A nanobody against a chitin-binding domain from Archangium

We start with a nanobody resting its CDR3 loop along a strand of the target, a chitin-binding type-2 domain-containing protein from Archangium, while CDR2 and the framework cover a second patch. All structures and binding effects here are computed, and none are measured.

Target: MPSALSRLLCAGVLVSLGGPGCVRSDDCDYRYRCVGGSQYEWCNVGSDFEIHRTLLECKAPNSACIQEDEDSVQCVLAPATVCDASFVDRCEGTWRVYCNERLGWVQAVDCVTLGRTGCLVDAALGKAVCD

Starting nanobody: QVKLQESGGGLVQPGGSLRLSCASSVPVFTLAFMGWYRQAPGKQRELVAGISGDGKTYYADSVKGRFTISRDDAKNTVFLQMNSLTTEDTAVYYCNADDITPTGARHYWGQGTQVTVSS

Predicted starting complex, target first:
Amino acid sequence: MPSALSRLLCAGVLVSLGGPGCVRSDDCDYRYRCVGGSQYEWCNVGSDFEIHRTLLECKAPNSACIQEDEDSVQCVLAPATVCDASFVDRCEGTWRVYCNERLGWVQAVDCVTLGRTGCLVDAALGKAVCD
Amino acid sequence: QVKLQESGGGLVQPGGSLRLSCASSVPVFTLAFMGWYRQAPGKQRELVAGISGDGKTYYADSVKGRFTISRDDAKNTVFLQMNSLTTEDTAVYYCNADDITPTGARHYWGQGTQVTVSS
């Protein structure tokens, strides 16, 4: 047990080790992970240079969390709505409610926060666009 | 999508200096975090230095006092100045970034740049 314990003095690093000067590896198995319906965990490095797991919220109206891959999450329209053949993009005020085709889920974005004047439906495409 | 491109790696003698650059396709002040990791052959990737969106900097103990991370918001670029290099600094250096927005959170990596310290 002593050799195995001494080789793990600084977690995840198999190098010559000193006390407070140990070099730390990135120990995050994931960068972002959905936890519960509207929250996700960020594995990050804080000001103390330690690994922290910070809980973050998907904000309304995109308050449902979907795992995109091991390093990414998406916040999608709640309740979570799959883009099926019947879904039609719409404008709700200045908000564009649309199918994110790459994800397969419906999201909403306020066109004004993107620097546009509003949302309109493009009749030729049948899609909501920011103007 | 954020795209990151490293440059400035190369061969240098012990005691020498190099300056790495990471160009971002988006303004760097919009990113929650940018950092430099390195990976030597046969070793795990390790965080070397980082800079948050508000400009706070972080360094691994092994590089404190020798390396300096900085950013140039006008050029959308983060730099790693590496001084007093030793053979233990030989690695591929990767730029990375965290982008946290109301619609999601993503982590991005550059392709890496080789740093070789040898006499």

Numbering runs sequentially along each chain, without an antibody scheme. In CDR3, Thr103 and Ala105 make backbone hydrogen bonds to target Cys75 and Val73, while Asp98 and Ile100 lie against target Tyr32 and Trp42. At the second patch, nanobody Leu47, Tyr58 and Ala60 cover target Val45, Gly46, Ser47 and Phe49. Each step mutates the working design, the best so far, and is compared with it.

Step 1. P102G and A105P, both in CDR3, are predicted to weaken binding sharply. Pro102 only grazes the target, but Ala105 bonds to the backbone of target Val73. Proline has no amide hydrogen to donate, which may disrupt this pairing, and no reliable pose emerges.

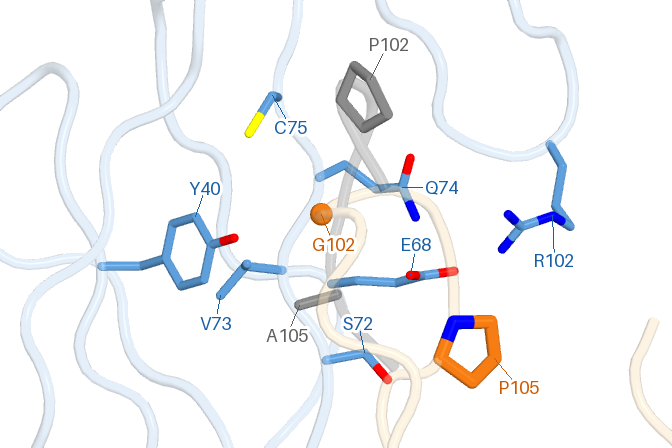
A105P and P102G overlaid on the earlier pose near target Tyr40 and Val73, with old side chains gray, new ones orange and target residues blue. The close-ups each come from a single predicted structure, whose polar contacts are dashed; only those that persist from model to model count as bonds in the text.

Step 2. With I100S, A105H and H107F in CDR3, the design ranks far worse. Its placement is uncertain. Serine gives up most of the hydrophobic surface that Ile100 lays on target Tyr32 and Trp42, and histidine may crowd the space Ala105 fills beside target Tyr40.

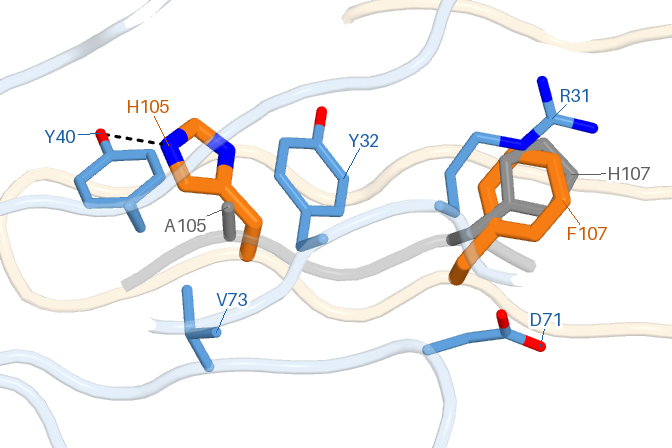
A105H and H107F near target Arg31, Tyr32 and Tyr40.

Step 3. The CDR3 pair T103P and H107D is predicted to be very damaging. The model cannot settle on a pose. Proline could break the backbone bond from Thr103 to target Cys75, while aspartate removes the histidine ring resting on target Arg31.

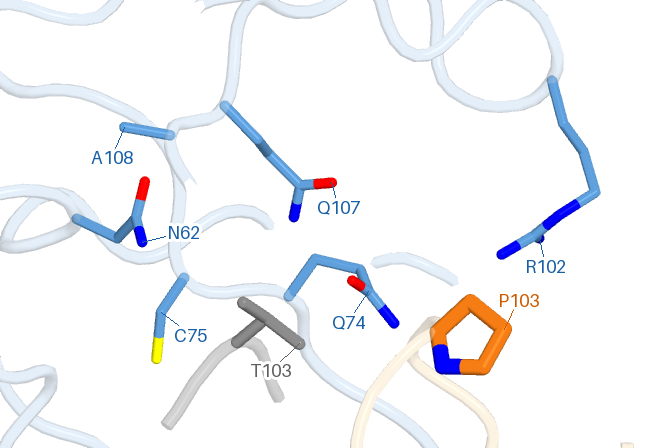
T103P overlaid on the earlier pose near target Cys75 and Gln107.

Step 4. After I100T and G104R in CDR3, predicted binding is greatly reduced. Threonine brings a hydroxyl to a hydrophobic contact. Gly104 skims the target strand from Val73 to Cys75, where arginine may not fit. Without a dependable pose, either explanation remains possible.

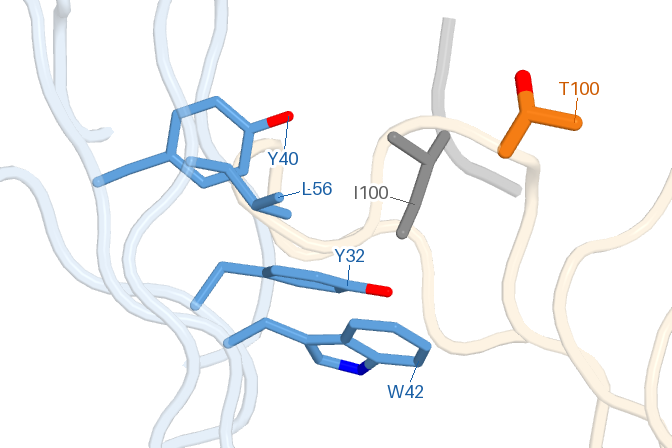
I100T overlaid on the earlier pose near target Tyr32 and Trp42.

Step 5. Two asparagines in CDR3, T103N and G104N, rank far worse. No convincing complex forms. Asparagine can still make the backbone bond to target Cys75, so the trouble may lie in its polar side chain or in the loss of glycine's compactness and flexibility.

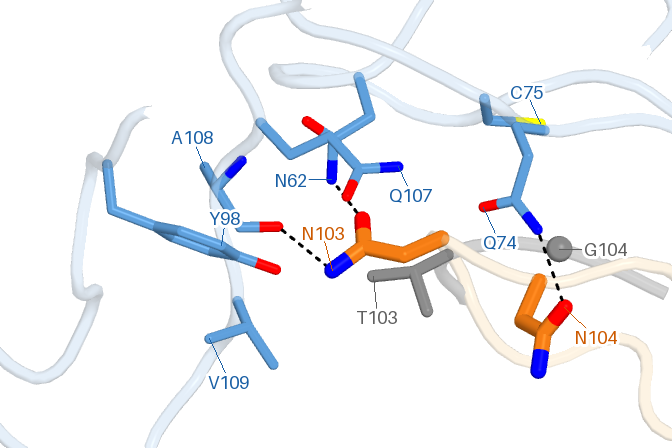
T103N and G104N near target Gln74, Cys75 and Gln107.

Step 6. D98E, I100V and H107Q, all in CDR3, are predicted to weaken binding severely. The pose becomes unreliable. Glutamate reaches one carbon beyond the aspartate that hydrogen-bonds to target Tyr32, and valine is one carbon smaller than isoleucine, suggesting that the fit here may be exacting.

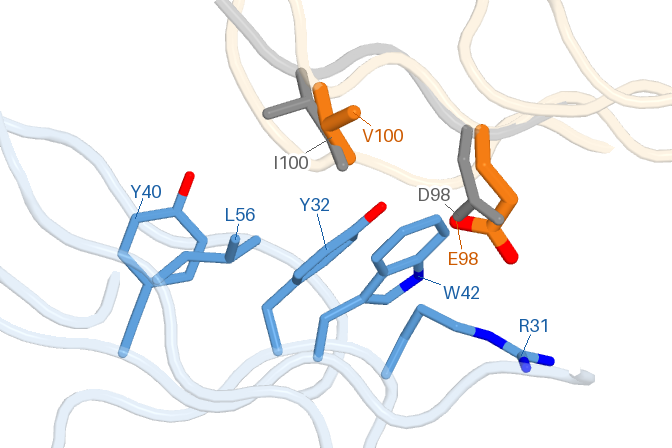
I100V and D98E overlaid on the earlier pose near target Tyr32 and Trp42.

Step 7. Combining I100M and T103V in CDR3 gives a design that ranks worse. It has no trustworthy pose. Flexible methionine may fit target Tyr32 and Trp42 less snugly than branched isoleucine, while valine keeps threonine's shape but drops its hydroxyl.

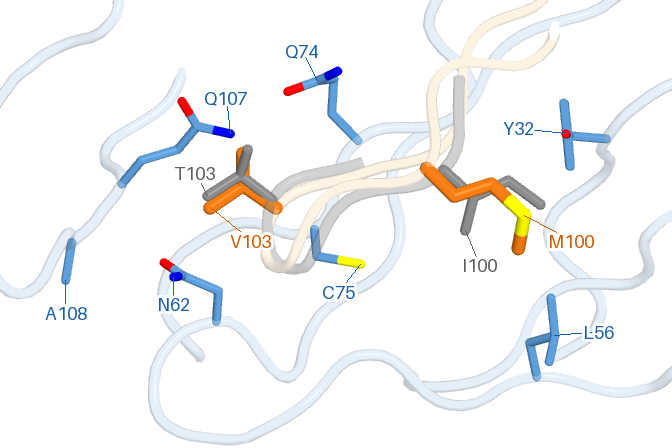
T103V and I100M near target Tyr32, Leu56 and Cys75.

Step 8. Y58R in CDR2 and D98Y in CDR3 are predicted to be highly damaging. Both patches change, and the docking is uncertain. One loses the ring lying on target Gly46, Ser47 and Phe49; the other trades a small hydrogen-bonding acid for a bulky aromatic.

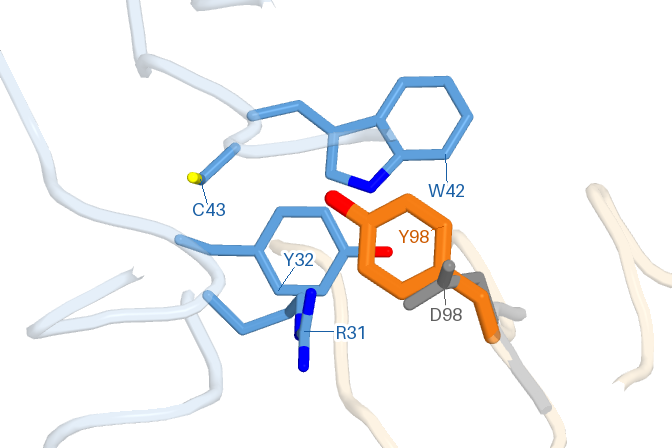
D98Y overlaid on the earlier pose near target Arg31, Tyr32 and Trp42.

Step 9. With I100W and A105L in CDR3, predicted binding is much reduced. No pose is well supported. Both original residues touch target Tyr32, so enlarging them together may overfill the space, however well hydrophobic groups suit an aromatic surface.

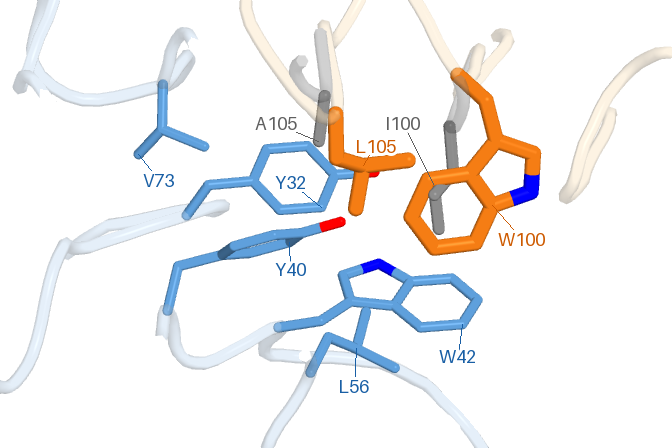
I100W and A105L overlaid on the earlier pose near target Tyr32, Tyr40 and Trp42.

Step 10. T103V and H107A in CDR3 are predicted to strengthen binding. Val103 keeps the bond to target Cys75 and adds packing and a hydrogen bond with target Gln107. Ala107 still touches target Arg31 and now pairs its backbone with target Asp71, extending the bonding along the strand. Nanobody Ala32 and Asp98 also gain contacts with target Trp42. We carry both mutations forward. Since T103V also appears in step 7, methionine looks the likelier problem there.

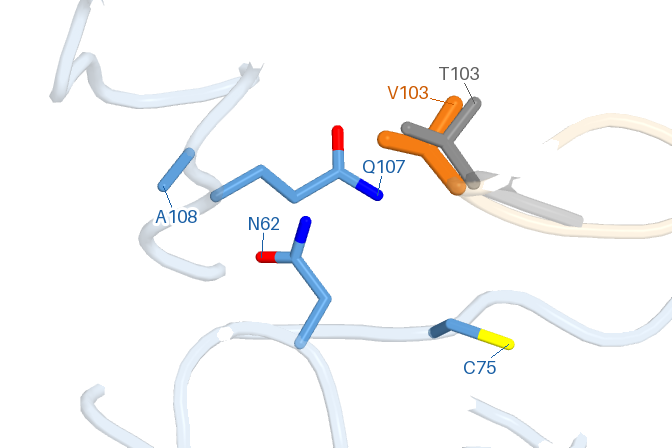
T103V near target Cys75 and Gln107.

Step 11. The CDR3 trio N96Q, P102D and R106K ranks better. The pose shifts, and the longer Gln96 hydrogen-bonds to target Arg31, which asparagine only brushed. Asp102 makes little contact. Lys106 stays on target Ser72, losing arginine's salt bridge to target Glu68 but also its close approach to the like-charged target Arg102. We cannot apportion the credit, and all three join the working design.

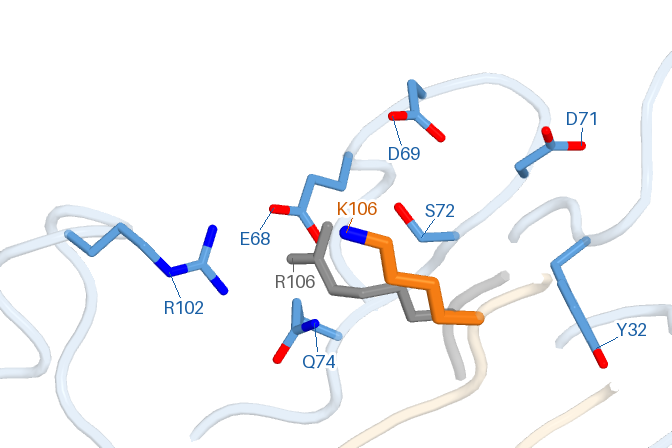
R106K near target Glu68, Ser72 and Arg102.

Step 12. I100V, G104Y and K106Y in CDR3 are predicted to weaken binding greatly. Ile100 now reaches target Leu56 as well, a contact valine might lose, and the tyrosines add bulk along the target strand. With no credible pose, these remain guesses.

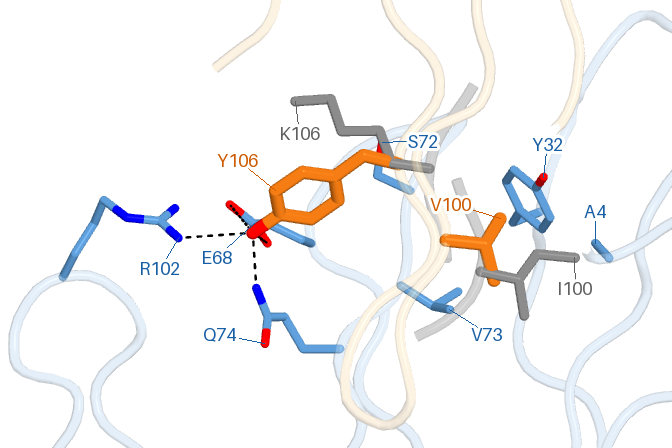
K106Y and I100V near target Tyr32, Ser72 and Gln74.

Step 13. F33I in CDR1 with D98I in CDR3 ranks far worse. The model finds no firm placement. Phe33 rests on target Trp42, and Asp98 now has a salt bridge to target Arg31 and hydrogen bonds to target Tyr32 and Trp42. An isoleucine side chain can supply none of those polar links.

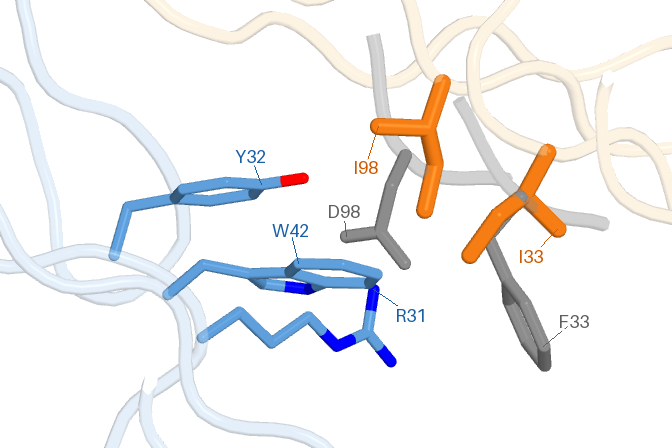
D98I and F33I near target Arg31, Tyr32 and Trp42.

Step 14. For Y58T in CDR2 and A107P in CDR3, predicted binding is reduced. In a shifted pose, Thr58 only skims the target, much as Tyr58 does in the working design. Pro107 adds contact with target Tyr32 but loses the backbone bond to target Asp71. That loss may outweigh a new salt bridge from nanobody Asp102 to target Lys59.

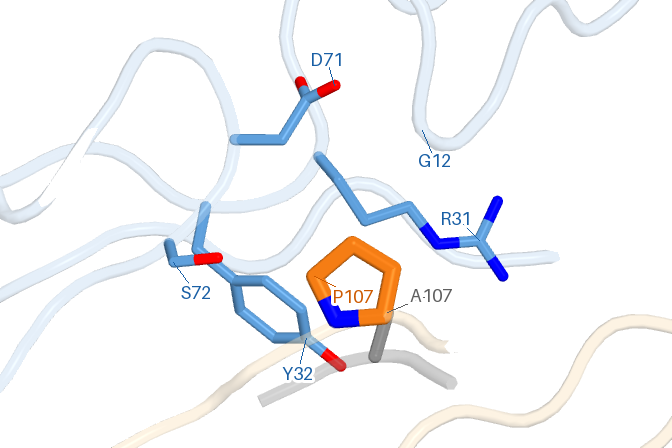
A107P near target Arg31, Tyr32 and Asp71.

Step 15. K106D and A107R in CDR3 are predicted to be strongly damaging. The pose is unresolved. Aspartate reverses the charge beside target Ser72, near the acidic Glu68 and Asp71, which may repel it. Arginine, meanwhile, puts a long, positive side chain where alanine touches target Arg31 and Asp71.

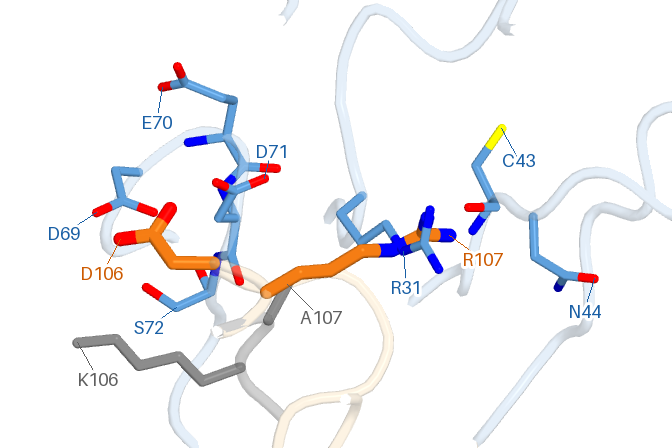
A107R and K106D overlaid on the earlier pose near target Arg31, Asp71 and Ser72.

Step 16. V103W and A107R in CDR3 are predicted to be advantageous. Both positions keep their backbone bonds. Trp103 spreads its ring over target Gln107 and Val109, and Arg107 adds a salt bridge to target Asp71 despite lying near the positive target Arg31. Nanobody Phe33 also gains target Val45. Both mutations enter the working design, and arginine's acceptance here points toward K106D as the trouble in step 15.

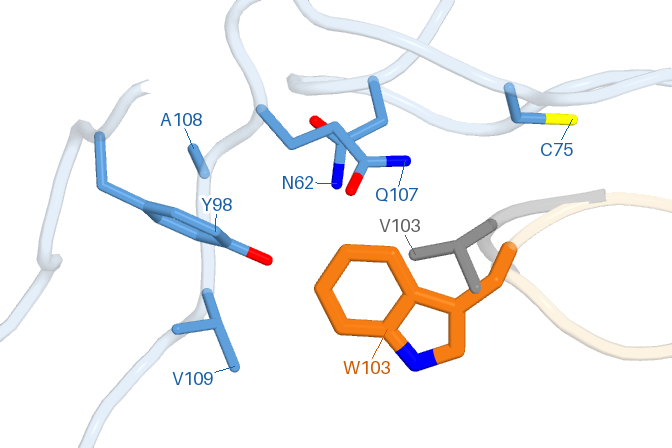
V103W near target Cys75, Gln107 and Val109.

Step 17. With S52D in CDR2 and Q96N in CDR3, predicted binding is essentially unchanged. Position 52 has no lasting target contact either way, and Gln96 by now only grazes target Arg31, as does asparagine. Nanobody Phe33 loses its contact with target Val45. We keep the working design.

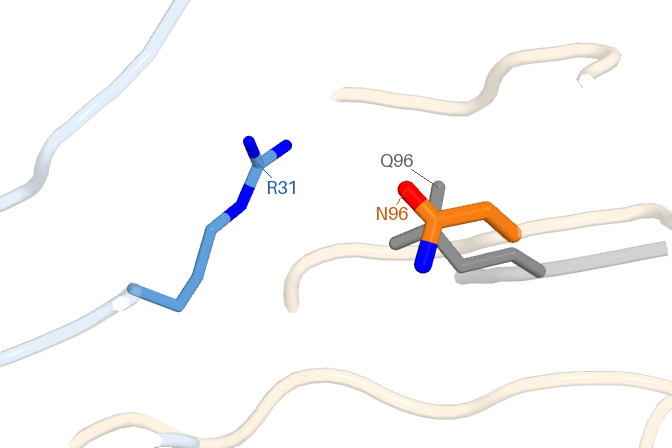
Q96N beside target Arg31.

Step 18. Y59R in CDR2 and R107Y in CDR3 are predicted to be tolerated, ranking about level. Either residue at 59 hardly meets target Phe49. Tyr107 keeps the backbone bond to target Asp71 and hydrogen-bonds to target Arg31, removing the like-charge pairing. Framework Tyr37 and Gln44 gain contacts, but the salt bridges from nanobody positions 98 and 107 disappear. These effects may cancel, and neither mutation is kept.

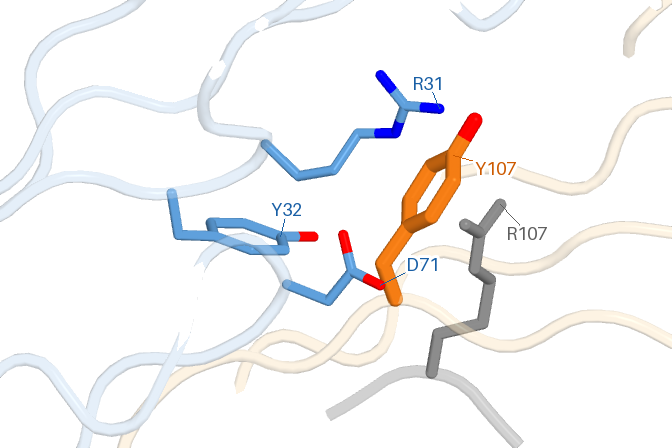
R107Y near target Arg31, Tyr32 and Asp71.

The best design is the one from step 16, carrying N96Q, P102D, T103W, R106K and H107R. It ranks far better than the start and has a confidently predicted interface.

Final nanobody: QVKLQESGGGLVQPGGSLRLSCASSVPVFTLAFMGWYRQAPGKQRELVAGISGDGKTYYADSVKGRFTISRDDAKNTVFLQMNSLTTEDTAVYYCQADDITDWGAKRYWGQGTQVTVSS

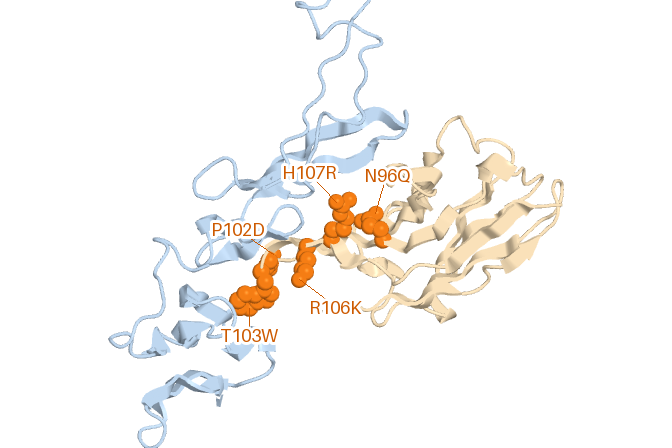
The final complex, with the target pale blue, the nanobody pale orange and side chains that differ from the start as orange spheres.

So what does this target want? The predictions favor a CDR3 whose positions 103, 105 and 107 pair by backbone with target Cys75, Val73 and Asp71. Position 103 suits a hydrophobic side chain, with tryptophan reaching target Val109, while 107 accepts alanine, arginine or tyrosine. Lysine suits 106.

They also favor Asp98 as a short, charged partner for target Arg31, Tyr32 and Trp42, a medium-sized hydrophobic Ile100, and small residues at 104 and 105. Every variant altering one of these four ranks worse, though always alongside other mutations. Nanobody Ala32, Phe33, Leu47, Tyr58 and Ala60 complete the interface with largely nonpolar cover over target Trp42, Val45 and Phe49.

What the predictions argue against is proline at the backbone-pairing positions, added bulk at 104 or 105, and, more tentatively, a negative charge at 106.